Biochemist: A phenylalanine sits amid the largely helical site on our target, an anti-sigma factor antagonist from Alphaproteobacteria. The binder is a nanobody, numbered sequentially rather than by an antibody scheme.

The target is: MEYSLIDENDVKRVAFYGNIKASSRQKILEISKAMATSDKKEWVLDVHEFDYIDSSGLGMLIELHEEASSKGITLTITGAKPMVRRMFDLSKFDRLFKIVE

The starting nanobody is: EVQLLESGGGEVQPGGSLRLSCAASGFTDSNDSSSWYRQAPGKQREWVSTIKPDGTINYAESVKGRFTISRDNAKNTLYLQMSSLRAEDTAVYYCAKFVFYFDEEYGSDYLEIYWGQGTLVTVKP

Structural biologist: Every structure and outcome here is a computed prediction, untested by experiment. The nanobody's CDR3 loop lies against the target's helices, flanked by its own framework residues Tyr37, Arg45, Trp47 and Trp115.

Biochemist: All edits are to the nanobody. In CDR3, Ser108 has no steady target contact. How does S108I compare with our starting baseline?

Structural biologist: Binding is likely comparable. Ile108 meets the target's Met87, but neighboring loop residues lose contacts with target Met87, Ser55 and Ile62, perhaps cancelling the gain.

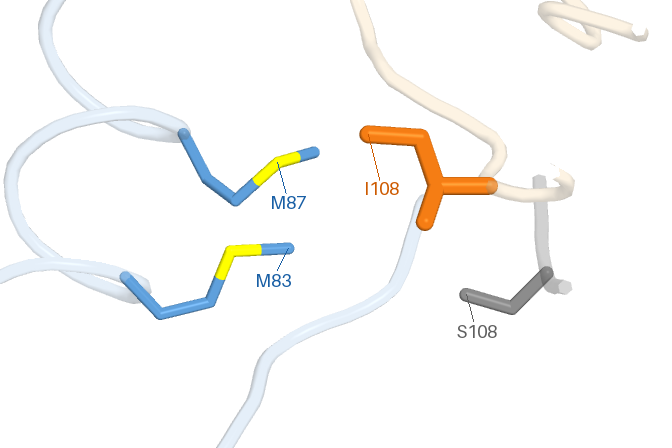
S108I, with the old side chain gray, the new one orange, and target Met83 and Met87 blue. In every panel, a dashed line is a polar contact in that particular model; a bond that most other predictions lack is treated as absent in the text.

Biochemist: Tyr110 rests on target Met87 and Leu90. Does Y110N preserve, improve or reduce binding?

Structural biologist: Predicted binding is preserved. Asn110 only grazes the target, so the ring seems dispensable. The baseline stays.

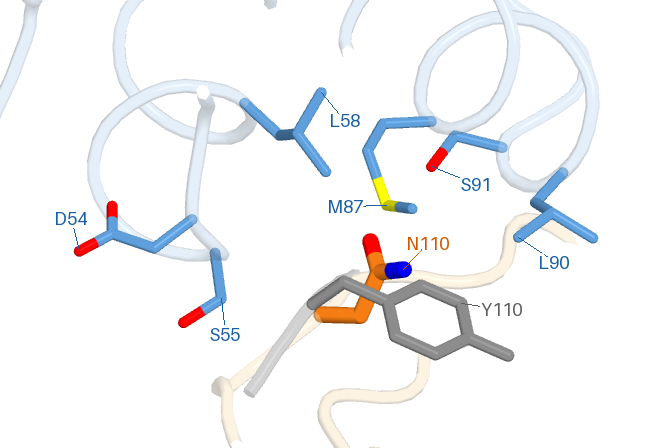
Y110N beside target Leu58, Met87 and Leu90.

Biochemist: Is F98I with Y110M worth keeping? Phe98 touches target Ile62, and Tyr110 covers Met87 and Leu90.

Structural biologist: Yes, predicted binding improves greatly, making this the baseline. Ile98 retains target Ile62 and Met110 retains Met87. Binder Tyr106 gains target Leu90, Leu111 gains Ile62, and Glu112 forms a salt bridge with target Lys92, though Ile113 and Trp115 lose some packing. Slimmer side chains may let the loop settle better, but neither edit can take sole credit.

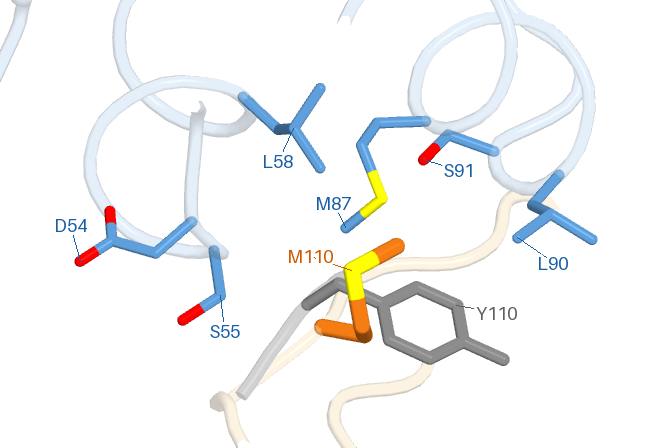
Y110M beside target Leu58, Met87 and Leu90.

Biochemist: Phe100 leans on target Ser55. Does F100L loosen the hold?

Structural biologist: No, the modelled hold becomes firmer, and the edit joins the baseline. Leu100 scarcely reaches Ser55 and Ile98 leaves target Ile62, so the contacts don't explain the gain.

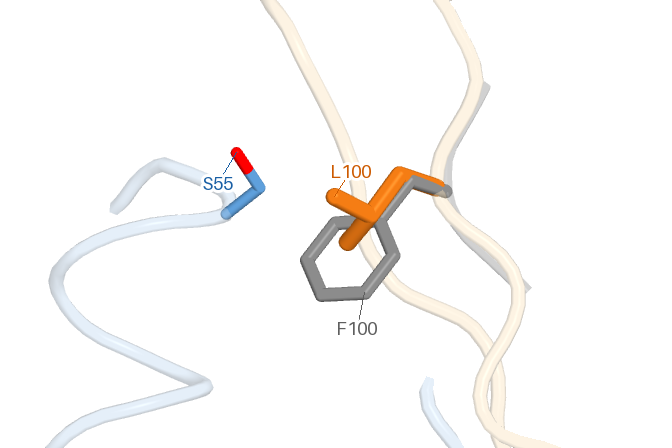
F100L beside target Ser55.

Biochemist: Glu112 has that salt bridge to target Lys92. Should E112F enhance or reduce affinity?

Structural biologist: It is expected to reduce it sharply. Phe112 lies against target Leu90 and Lys92, but the bridge goes, as does Ile113's backbone hydrogen bond to target Ser91. Nonpolar contact apparently cannot replace those polar links.

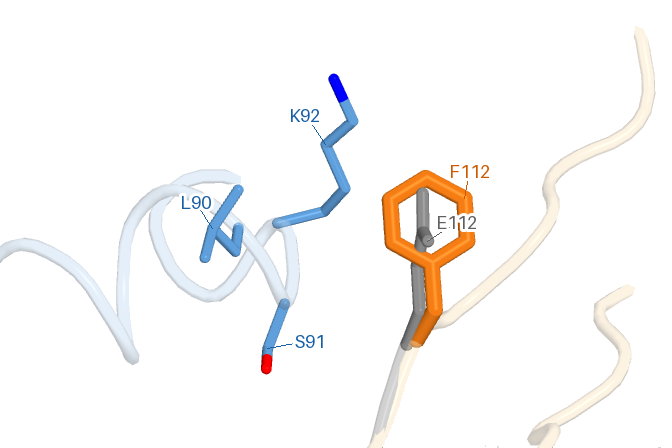
E112F beside target Leu90, Ser91 and Lys92.

Biochemist: Asp109 bonds backbone to backbone with target Ser55. Ile113 does so with Ser91 and touches target Ile62 and Phe93. How does D109H with I113F compare?

Structural biologist: Binding is likely impaired. Both backbone bonds survive, and Phe113 adds target Leu96. The extra bulk or the lost charge could be responsible.

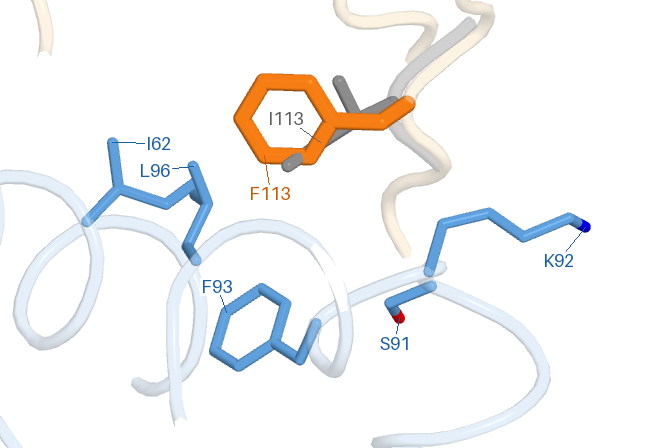
I113F beside target Ile62, Phe93 and Leu96.

Biochemist: With those same residues changed by D109L and I113L, is binding preserved, improved or reduced?

Structural biologist: Reduced, in the prediction. Leu109 adds contact with target Ser55 and Leu113 reaches Leu96, while framework Gln44 stops packing against Leu96. The added contacts bring no benefit, and I can't separate the edits.

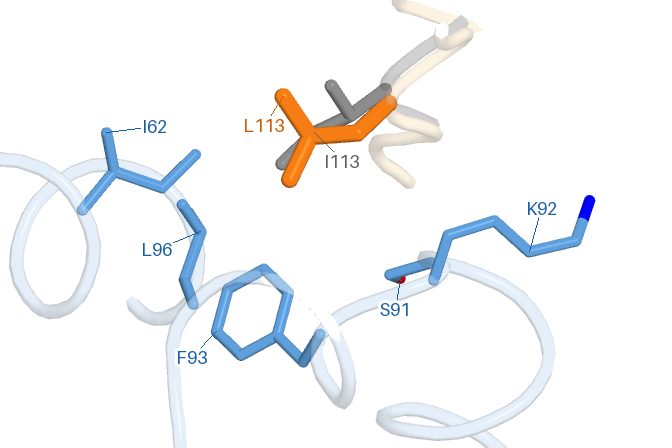
I113L beside target Ile62, Phe93 and Leu96.

Biochemist: Asn31, in CDR1, has no lasting target contact. Is N31D worth adopting?

Structural biologist: Not especially; computed binding barely changes. Asp31 doesn't engage the target either, which probably explains it.

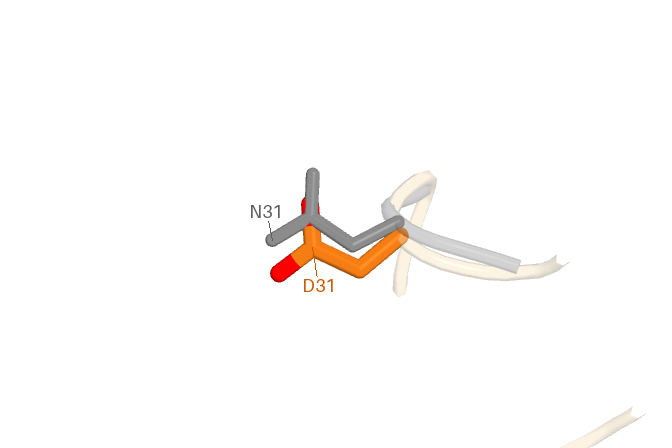
N31D, with no target residue close enough to draw.

Biochemist: Met110 sits against target Met87. Does M110F weaken the hold?

Structural biologist: Yes, the predicted hold is reduced, although Phe110 touches both Met87 and Leu90. A flexible chain may fit this spot better than a rigid ring.

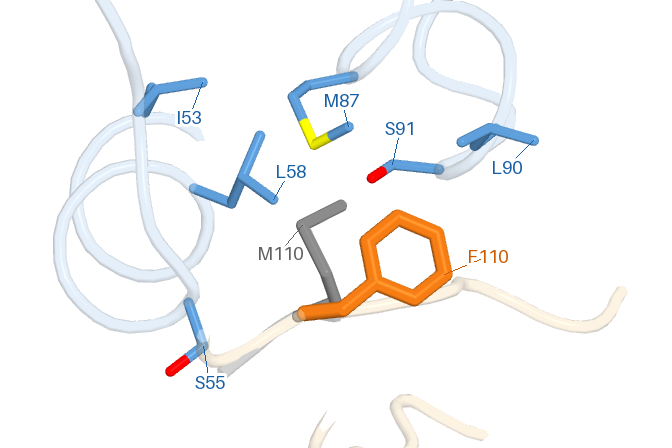
M110F beside target Leu58, Met87 and Leu90.

Biochemist: And at that same Met87 contact, is M110P enhancing or reducing?

Structural biologist: It is expected to reduce affinity severely, and no reliable bound arrangement emerges. Proline restricts the backbone and removes its amide hydrogen, which may distort the loop.

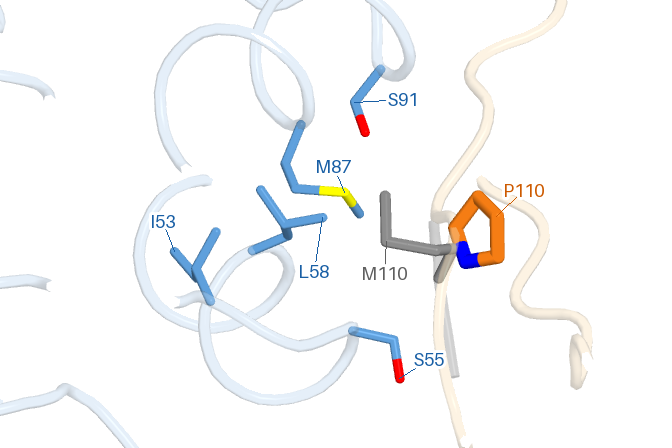
M110P beside target Ser55, Leu58 and Met87.

Biochemist: What about M110F with I113S? Met110 touches target Met87, and Ile113 lies against Ile62 and Phe93.

Structural biologist: Binding is likely far below the baseline. Ser113 hydrogen-bonds to target Ser91 and Lys92 but gives up the nonpolar packing, and Asp109 loses its bond to target Ser55. M110F alone costs less, suggesting that position 113 needs a hydrophobic side chain.

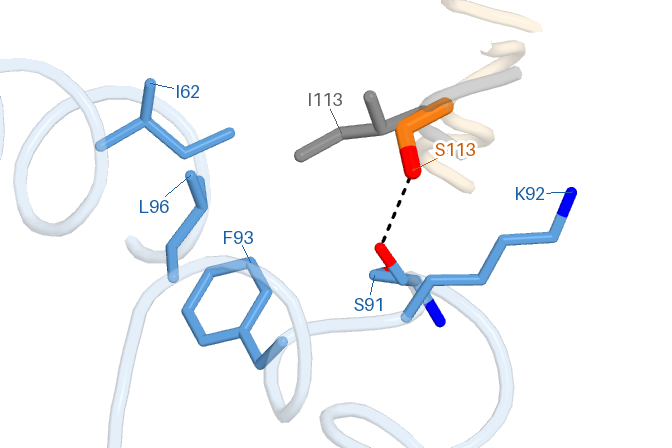
I113S beside target Ile62, Ser91, Lys92 and Phe93.

Biochemist: Leu111 nestles against target Ser55, Leu58 and Ile62, and its backbone bonds to Ser91. What happens to binding when L111I accompanies M110F at the Met87 contact?

Structural biologist: It is predicted to fall steeply, with no dependable placement on the target. That exceeds the cost of M110F alone, so branching next to the backbone may fit poorly at 111.

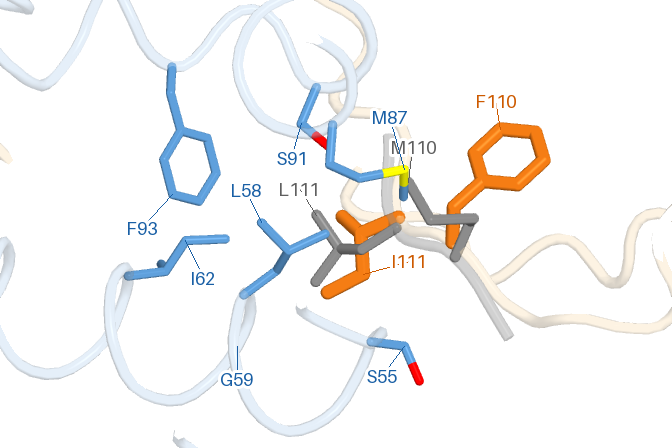
L111I and M110F beside target Leu58, Ile62 and Met87.

Biochemist: Take Asp109 on target Ser55 again, and Ile113 on Ile62 and Phe93. Is D109H with I113V worth keeping?

Structural biologist: No, modelled binding declines. Both backbone bonds persist, but Val113 loses Ile62 and Phe93. Valine may be too short, though His109 could share the blame.

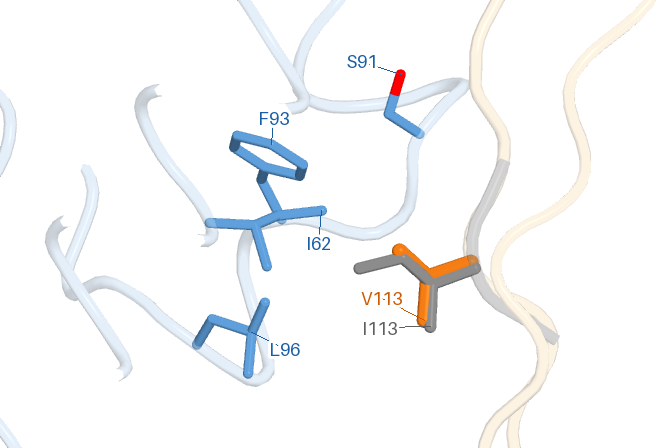
I113V beside target Ile62, Ser91 and Phe93.

Biochemist: Does L111Y, replacing the leucine against target Ser55, Leu58 and Ile62, reduce the hold?

Structural biologist: Yes, the predicted hold is much weaker, and the variant finds no convincing bound position. Tyrosine is probably too large for the space against that helix.

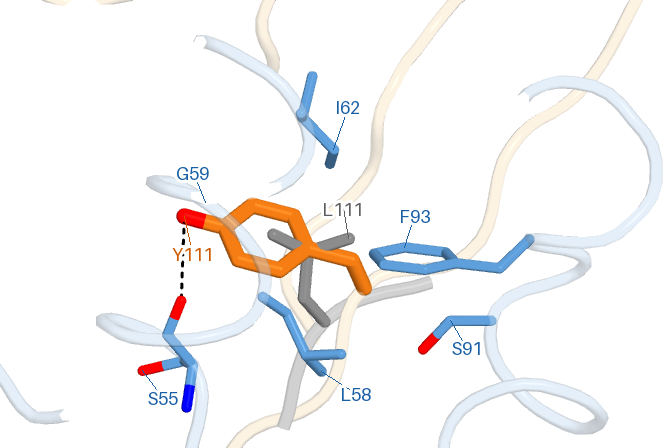
L111Y beside target Ser55, Leu58, Gly59 and Ile62.

Biochemist: Ser108 still lacks a steady partner. On the present baseline, should S108I enhance or reduce affinity?

Structural biologist: It is expected to enhance it, and the edit is carried forward. Ile108 just brushes target Ile53 and Met87, Ile98 regains target Ile62, and Leu111 loses its bond to Ser91. Those shifts offer no clear explanation, but the edit is neutral in the starting design, so the intervening loop edits seem to matter.

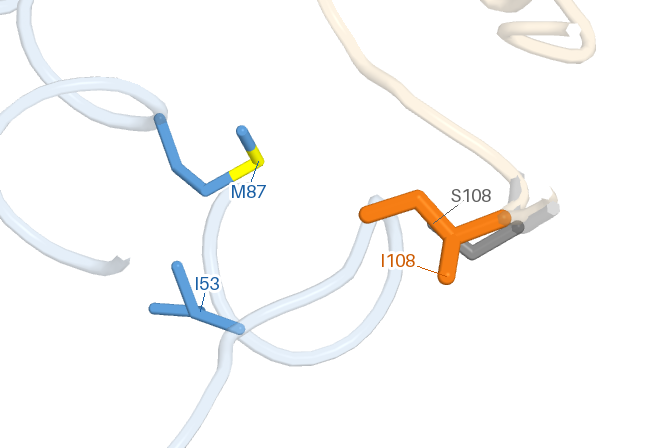
S108I beside target Ile53 and Met87.

Biochemist: Tyr106 spans target Met83, Arg86, Met87 and Leu90. How does Y106F compare?

Structural biologist: Binding is likely comparable, so the baseline stays. Phe106 covers the same residues, suggesting that the hydroxyl adds little.

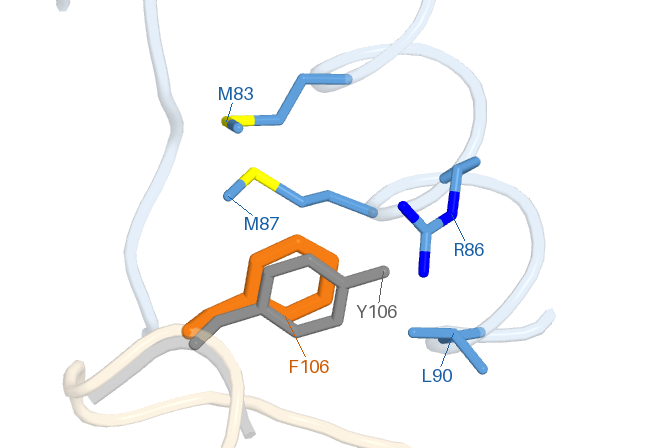
Y106F beside target Met83, Arg86, Met87 and Leu90.

Biochemist: On that same patch, does Y106E preserve, improve or reduce binding?

Structural biologist: Computed binding is reduced. Glu106 makes a salt bridge with target Arg86 but abandons the ring's packing, which is probably worth more on this mostly nonpolar surface.

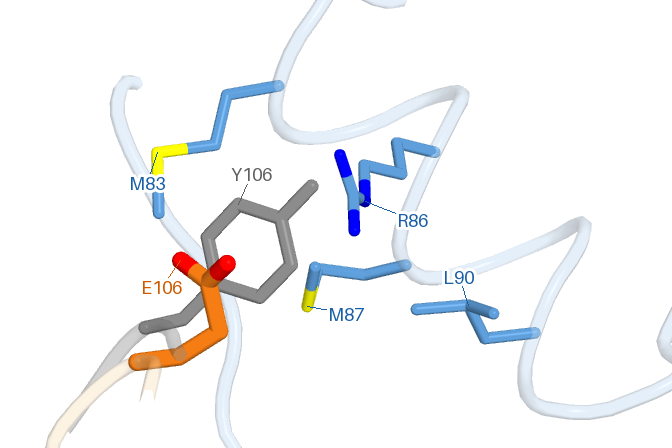
Y106E beside target Met83, Arg86, Met87 and Leu90.

Biochemist: Which variant is best overall?

Structural biologist: The one carrying F98I, F100L, S108I and Y110M, predicted to bind far better than the start, with a confidently modelled interface. Its sequence is: EVQLLESGGGEVQPGGSLRLSCAASGFTDSNDSSSWYRQAPGKQREWVSTIKPDGTINYAESVKGRFTISRDNAKNTLYLQMSSLRAEDTAVYYCAKIVLYFDEEYGIDMLEIYWGQGTLVTVKP

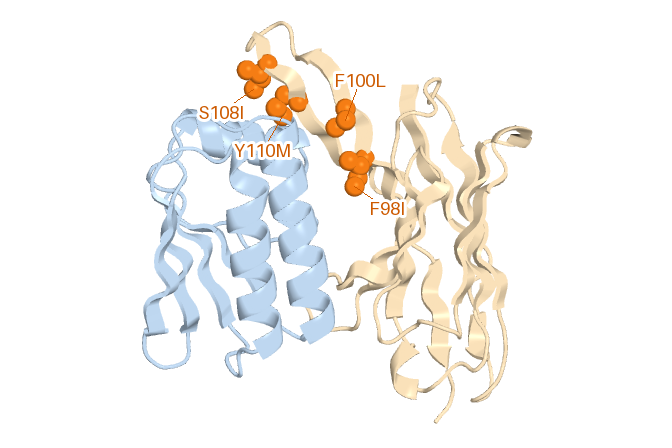
The final complex, with the target pale blue, the binder pale orange, and side chains that differ from the start as orange spheres.

Biochemist: So what does this target want from a binder?

Structural biologist: The predictions favor a hydrophobic CDR3 with closely fitted side chains. That means leucine at 111 against target Leu58 and Ile62, flexible methionine at 110 against Leu58 and Met87, and an aromatic ring at 106 over Met83, Arg86, Met87 and Leu90. Isoleucine appears to suit 113, against target Ile62, Phe93 and Leu96, although that position never changes alone. Aliphatic residues also occupy 98, 100 and 108 in the best variant.

Around that core, the predictions favor Glu112 paired with target Lys92, and backbone bonds from binder 109 and 113 to target Ser55 and Ser91. Framework residues, unedited here, extend the interface over target His65, Glu66, Ser69, Arg95 and Leu96. The predictions argue against proline or phenylalanine at 110, tyrosine or probably isoleucine at 111, and serine at 113. They also disfavor trading the salt bridge at 112 for a ring, or the ring at 106 for a salt bridge.